Mutations in a minibinder against a Hyphomonas TonB C-terminal domain

The target was a TonB C-terminal domain-containing protein from Hyphomonas sp.

Target sequence: MLRQTPATVVVIFIVDENGRVQDPKVQRTTNPSFDRSALAAIKQWKFEPAKVQGRSVSSRLRQSFSFENNT

Starting binder sequence: QRYDYFRHTDRIRRADGGGVVSVTFTFEDDPSRSPEELERVRELARERARERGREVTSDEEFFDVALDAFGEAMEQVREEAR

Predicted complex (target, then binder):
């Protein structure tokens, strides 16, 4: 009997100088059925813009999430 | 060059007893960040995900709830550190 666990989704995206998420993409996934949920959540997250010498700048971020379904 | 990776894993059992959702949040942060702030994020995210996750029975809905909890915890901790 085979069970599909775990699931891992890695999302990469840009946070612009206003803290808005740009161009979110799934970089790696072991279970594509969670990809839409990960992307939707990242689009709604609020991020603090990176700063260089007091100026807000865009930056690239990477987040990973895992799901395990044990029965 | 390697940065320290900060991992937070929380396990929340589904209401119907059919499985356990584990949400792992990885920070690829500069080592200069405060350890106390990162620990606080873990505590708040876990608490929020557990509280909200009691009401959902779908794996995808619970996954959404957990991700929202982490986003909110990070924002709250940043406000507290101010």
């Amino acid at each position: 009997m085979l069970r599909q666990t775990p699931a891992t989704v890695v999302v990469i995206f840009i946070v612009d100088e206003n803290g808005r998420v740009q161009d979110p993409k799934v970089q790696r996934t072991t279970n594509p059925s969670f990809d839409r949920s990960a992307l939707a959540a990242i689009k709604q997250w609020k991020f603090e813009p990176a700063k260089v010498q007091g100026r807000s700048v865009s930056s690239r971020l990477r987040q990973s999430f895992s799901f395990e379904n044990n029965t | 060059q390697r940065y320290d990776y900060f991992r937070h894993t929380d396990r929340i059992r589904r209401a119907d007893g059919g499985g356990v959702v584990s949400v792992t949040f990885t920070f690829e942060d500069d080592p200069s960040r405060s350890p106390e702030e990162l620990e606080r994020v873990r505590e708040l995210a876990r608490e929020r995900a557990r509280e909200r996750g009691r009401e959902v029975t779908s794996d995808e809905e619970f996954f959404d709830v957990a991700l929202d909890a982490f986003g909110e915890a990070m924002e709250q901790v940043r406000e507290e550190a101010r």

Every structure and every effect on binding described here was computed, not measured.

The first mutant combined D59N and R78D in the binder's second helix. D59 had touched target F67 and hydrogen-bonded to N69, while R78 formed a salt bridge with target E48. Predicted engagement of the target waned, and no reliable pose emerged. An aspartate facing E48 could have turned attraction into repulsion, though D59N may also have contributed.

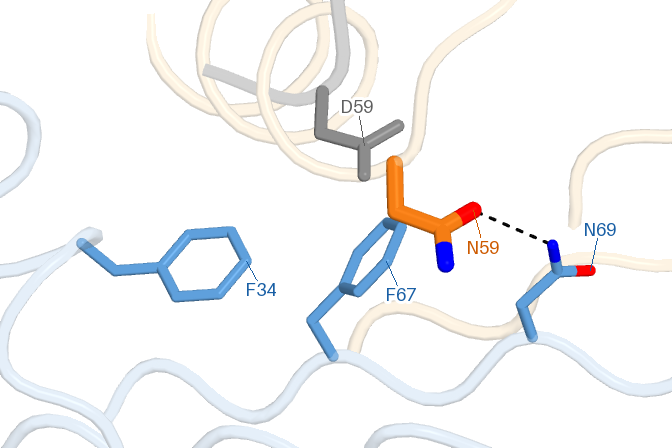
D59N near target F34, F67 and N69, with the old side chain gray, the new one orange and target residues blue. Only one of the repeated predictions is pictured each time, with dashes for its possible hydrogen bonds; some don't hold up in repeat predictions, and the text doesn't count them.

F63Y and L67Q altered the same helix. F63 had rested against target F34, S37, A38 and F65, and L67 against target A41 and F65, with a backbone hydrogen bond to W45. This mutant was predicted to bind less tightly than the running best, still the starting design, and could not be placed with confidence. Both mutations brought polar groups to a largely hydrophobic patch, where burying them was probably costly.

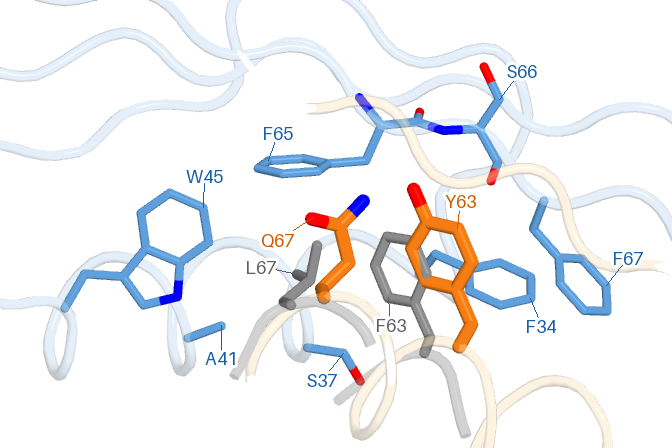
F63Y and L67Q laid onto the earlier pose, near target F34, A41, W45 and F65.

L67W alone replaced that leucine beside target A41 and F65. Its modelled binding underperformed the running best, again without a dependable pose. Tryptophan is hydrophobic but much bulkier, which suggested limited room at this site.

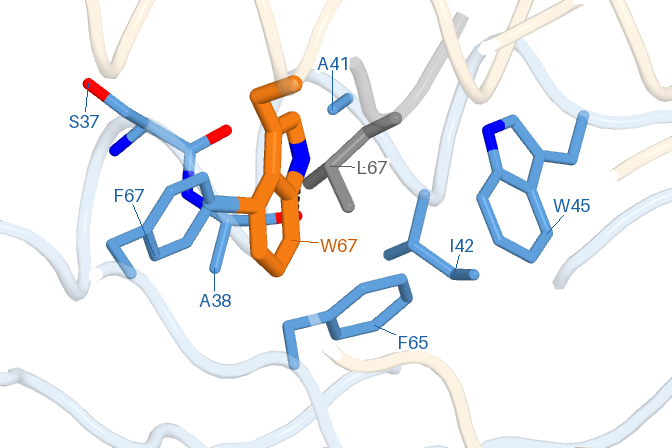
L67W among target A38, A41, W45 and F65.

F25Y changed a residue of the binder's second strand that touched target Q63, and its companion F63E changed the ring lying on target F34 and F65. The pair yielded a binder expected to grip less firmly than the running best. Its pose was uncertain. A charge in the hydrophobic patch seemed the likelier problem, but the mutations were not separated.

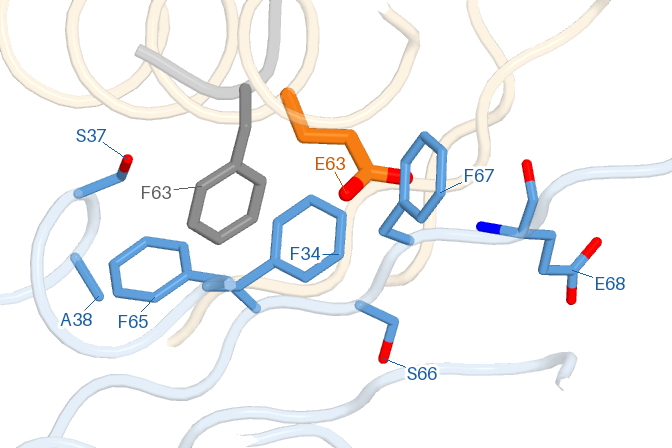
F63E laid onto the earlier pose, near target F34, A38, F65 and F67.

Next came V20H and D64R. V20, in the second strand, had only grazed target E68 and N70, and the helical D64 had hydrogen-bonded to target S37. Together they pushed predicted binding sharply upward, and both were carried forward in a new running best. H20 met target T71, while R64 lay along the target helix over S37, A40 and A41. Arginine's long hydrocarbon stem may have covered these small residues well, though this mutant could not apportion the credit.

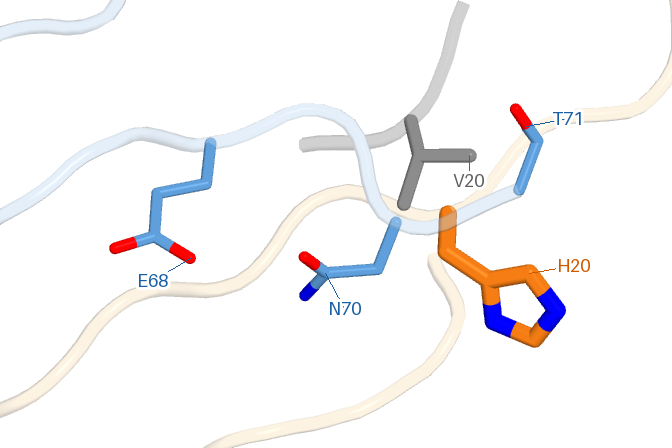
V20H beside target E68, N70 and T71.

F25V was then paired with E60P. F25 by now rested on target W45, and E60, in the second helix, on target S33 and F34. Predicted engagement persisted essentially unchanged, so neither was kept. V25 touched target W45 and F65, and P60 retained target F34, with a backbone hydrogen bond to S37. Binder T24 and T26 gained backbone pairing with target S66 and S64, apparently without net benefit.

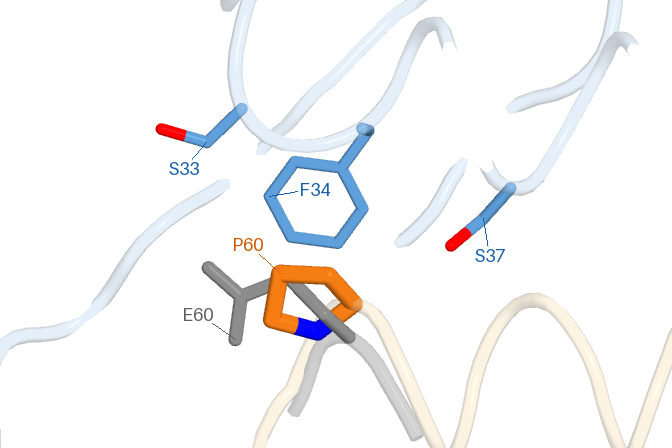
E60P beside target S33, F34 and S37.

R64L and F70G replaced the arginine covering target S37, A40 and A41 and the phenylalanine against target W45. The mutant was predicted to bind far less tightly than the running best and had no convincing pose. Glycine removes the ring and tends to destabilize helices, while leucine lacks arginine's reach, so either could have been responsible.

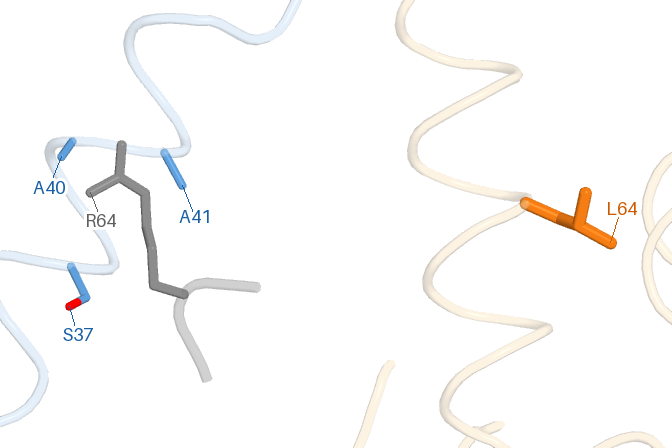
R64L laid onto the earlier pose, near target S37, A40 and A41.

L67I swapped the leucine on target A41 and F65 for its isomer. Modelled binding roughly paralleled the running best, and leucine stayed. I67 touched both residues plus target A38 and W45, and kept the backbone hydrogen bond. The site appeared to tolerate a different shape at the same size and hydrophobicity.

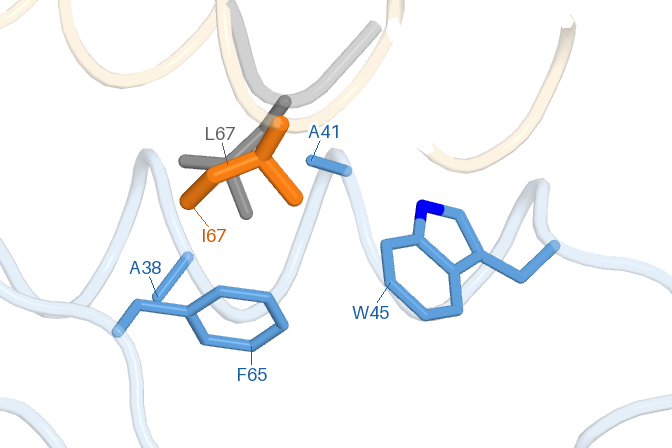
L67I among target A38, A41, W45 and F65.

V21K changed a strand residue touching target F67, and F63M replaced the ring contacting target F34, S37, A38, F65 and F67. The resulting binder was expected to hold the target less firmly than the running best. The pose moved, and although K21 still touched target F67, M63 retained only target F34 and F65. A flexible chain probably filled this aromatic patch less well, though the lysine may have cost something too.

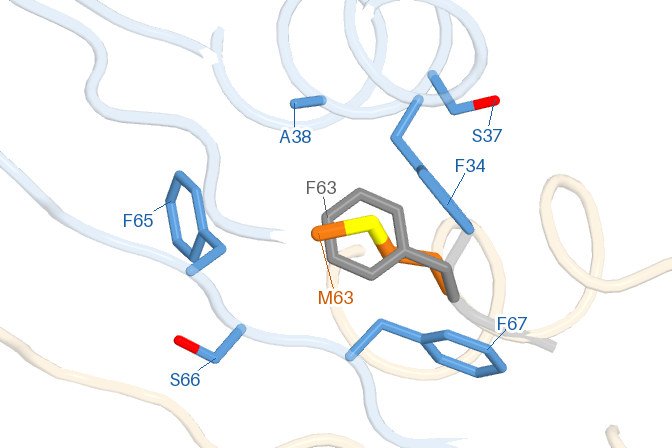
F63M near target F34, S37, A38, F65 and F67.

M74F and R78M lay late in the second helix. M74 had touched target W45, and R78 had bonded to the target's K46 backbone and E48 carboxylate. They moved predicted binding essentially nowhere and were not retained. F74 met target F47, and M78 lay against target K46, F47 and E48. New nonpolar packing may have offset the lost salt bridge.

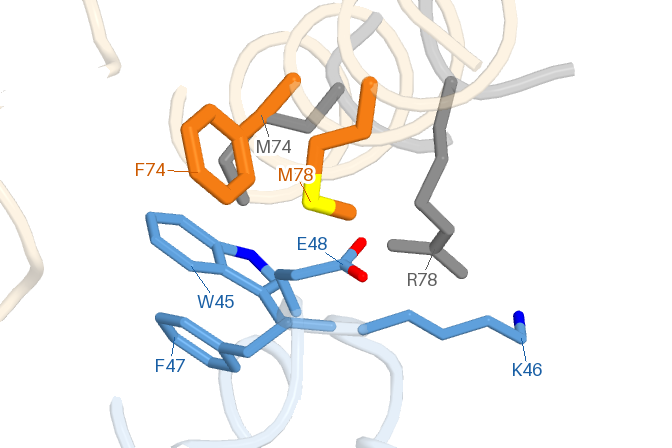
M74F and R78M beside target W45, K46, F47 and E48.

F25V was tried alone, shrinking the strand residue on target W45. Predicted engagement intensified, and this became the running best. V25 kept that contact and added a backbone hydrogen bond to target Q63, while binder H20 settled against target E68. Valine is compact and favors strands, so it may have let the binder sit more comfortably along the target's strand.

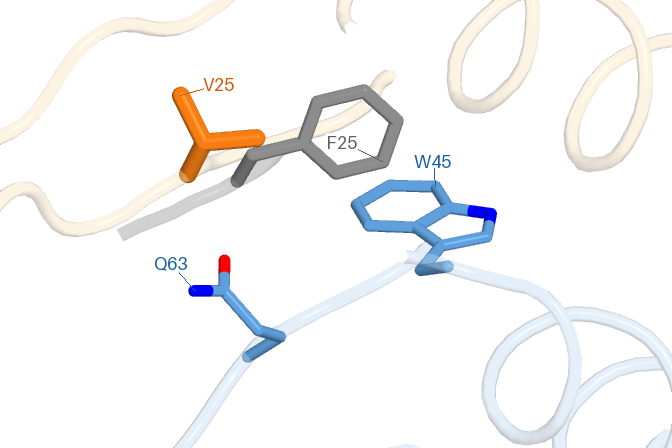
F25V near target W45 and Q63, with the old binder laid onto the new pose.

A15P altered a binder loop residue with no consistent target contact. The mutant was predicted to bind about as tightly as the running best and was set aside. Proline made no steady contact either, consistent with a position outside the interface, although binder E28 lost touch with target L61.

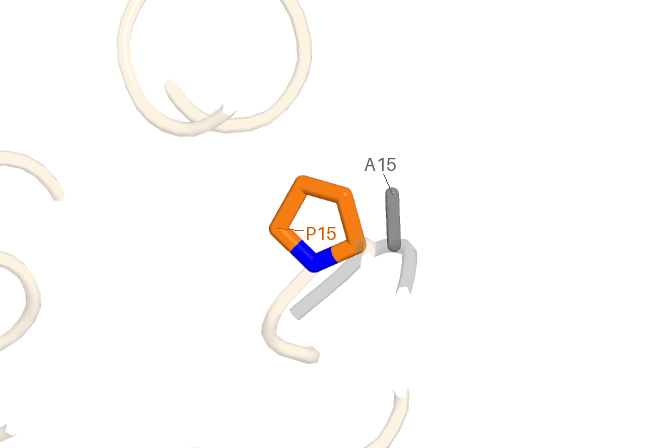
A15P, with no target residue close enough to be drawn.

R64N shortened the side chain spanning target S37, A40 and A41. Its modelled binding fell far below that of the running best. N64 made only a hydrogen bond to target S37, as the original aspartate had, and the strands slipped, with binder S22 pairing with target E68 instead of S66. The lost coverage of the target helix was a likely cause.

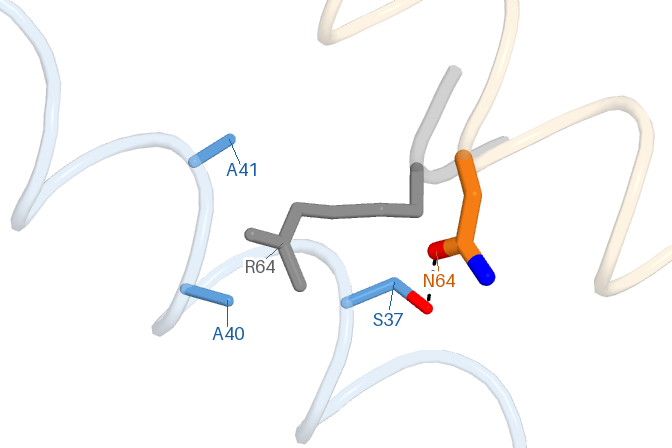
R64N beside target S37, A40 and A41.

R64A cut the same helix-covering arginine back to a methyl group. This yielded a binder predicted to grip less firmly than the running best. A64 scarcely reached target S37, again suggesting that length mattered. The contacts did not explain why alanine suffered less than asparagine, though alanine's greater preference for helices might.

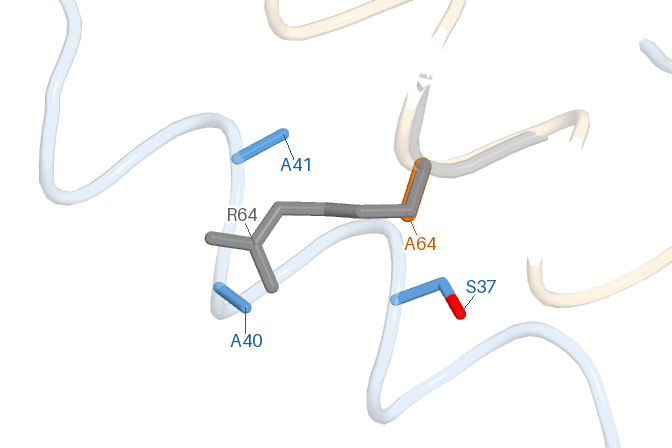
R64A beside target S37, A40 and A41.

G18A changed a strand glycine that brushed target F67, N69 and N70, while L67M replaced the leucine on target A38, A41 and F65. They pushed predicted binding downward. A18 only grazed target R3, whereas M67 kept leucine's partners and also packed against target W45. The pose shifted and binder H20 lost its pairing with target E68, but neither mutation could be singled out.

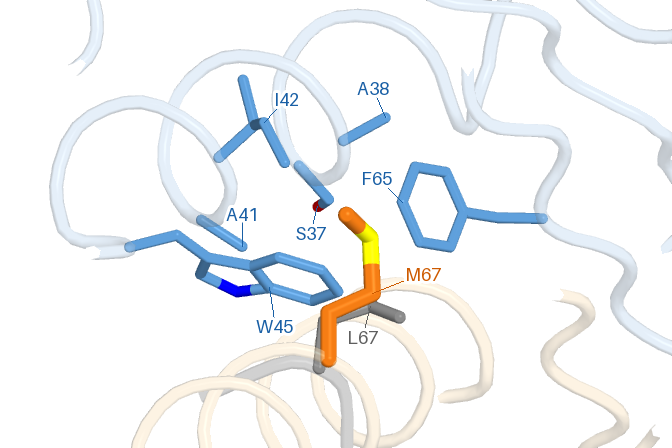
L67M among target A38, A41, W45 and F65.

R64Q put a neutral residue of intermediate length in place of the arginine over target S37, A40 and A41. Predicted engagement waned. Q64 touched S37 but neither target alanine. As with the other single replacements here, insufficient reach was a plausible reason, although a role for the lost charge could not be excluded.

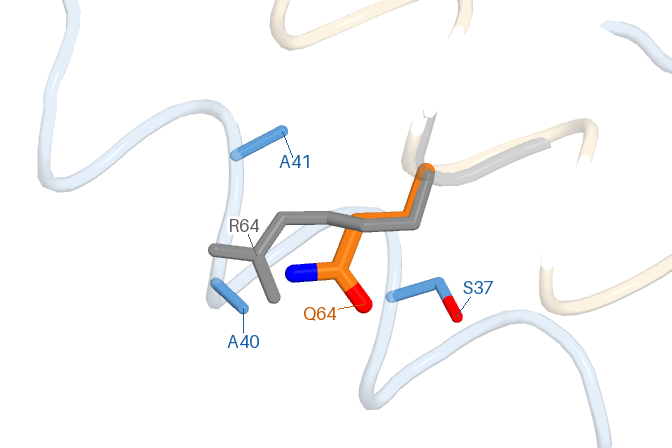
R64Q beside target S37, A40 and A41.

V23I enlarged a strand residue on target W45 and F65, and F63I replaced the ring touching target F34, S37, A38 and F65 through F67. The mutant was predicted to bind far less tightly than the running best. In a shifted pose, I23 met target F67 instead, and I63 kept only target F34 and F67. Hydrophobicity alone seemed insufficient, with shape mattering at one or both positions.

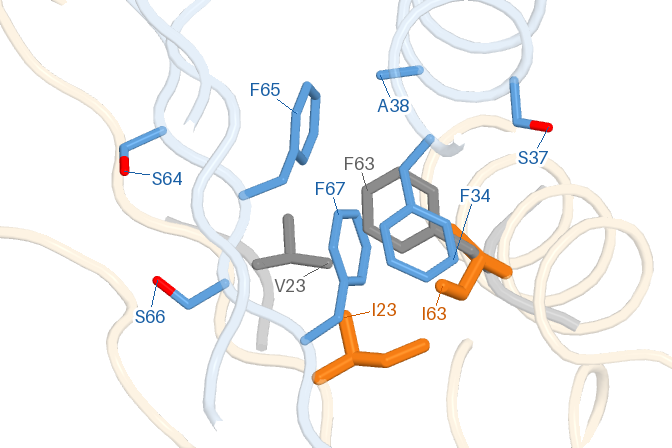
F63I and V23I near target F34, A38, F65 and F67.

V25M lengthened the valine that touched target W45 and hydrogen-bonded through the backbone to Q63. Its computed binding underperformed the running best. M25 lost target W45 and hardly contacted Q63. Since valine had also beaten phenylalanine, a short, branched side chain seemed to suit this strand position.

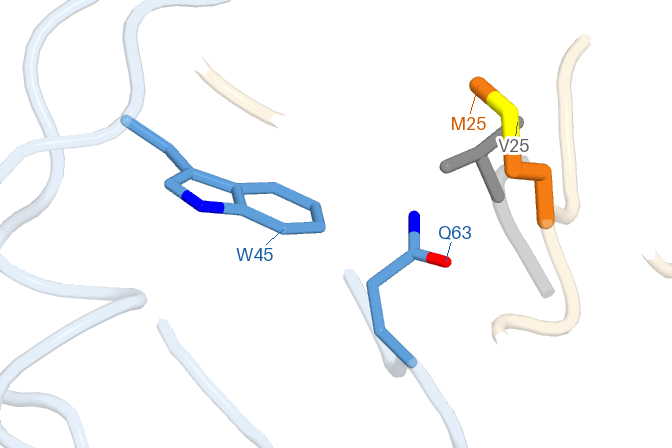
V25M near target W45 and Q63.

D29H changed a binder loop residue with no steady target contact. It came with E60P, replacing a glutamate that touched target F34 and hydrogen-bonded to S33 and, through the backbone, S37. The pair yielded a binder expected to grip more firmly than the running best, and both were kept. H29 only brushed target L61 and Q63, and P60 retained the contacts with target F34 and S37. The pose shifted, pairing binder H20 with target N70 and bringing binder R14 to target R3 and N69. Neither mutation could take the credit alone, particularly as adding E60P to F25V had shown no benefit earlier.

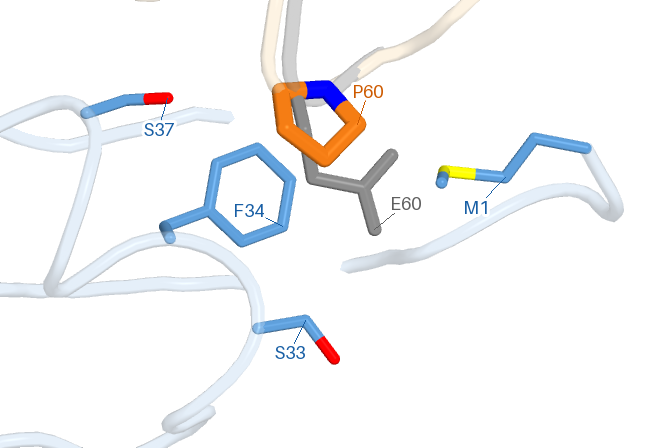
E60P near target S33, F34 and S37.

The best design overall carried V20H, F25V, D29H, E60P and D64R. It had a confidently modelled interface and was predicted to bind far better than the start.

Final binder sequence: QRYDYFRHTDRIRRADGGGHVSVTVTFEHDPSRSPEELERVRELARERARERGREVTSDPEFFRVALDAFGEAMEQVREEAR

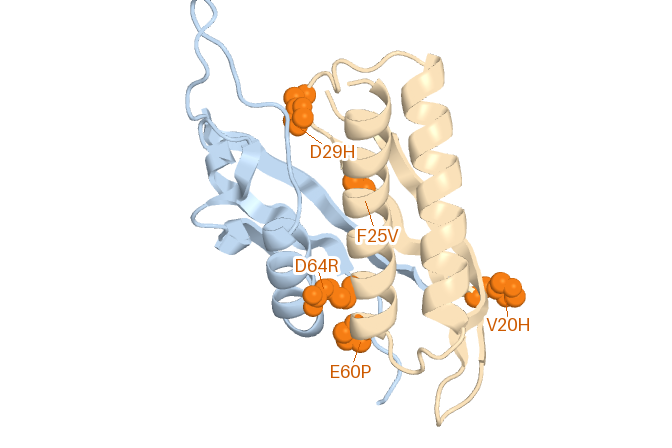
The final complex, with the target pale blue, the binder pale orange and the side chains that differ from the start as orange spheres.

Overall, the predictions favored a binder that laid a strand alongside the target's strand and a helix across the neighboring hydrophobic surface. In the best design, the backbones of binder H20, S22, T24 and T26 paired with target N70, E68, S66 and S64, although the register varied among mutants. Compact valine was preferred at binder position 25, against target W45, over phenylalanine or methionine.

On the binder helix, the predictions favored phenylalanine at 63 against target F34, F65 and F67, though its replacements were all tested alongside other mutations. They favored leucine or isoleucine at 67 against target A41 and F65, and a long arginine at 64 across target S37, A40 and A41. Binder F70 and M74 covered target W45. At the edges, binder E28, E75 and R78 formed salt bridges with target R62, K46 and E48, the last apparently exchangeable for nonpolar packing. The clearest things to avoid were shorter side chains at binder 64 and tryptophan at 67. Paired mutants also argued, less directly, against polar groups at 63 or 67, glycine at 70 and an acidic residue facing target E48.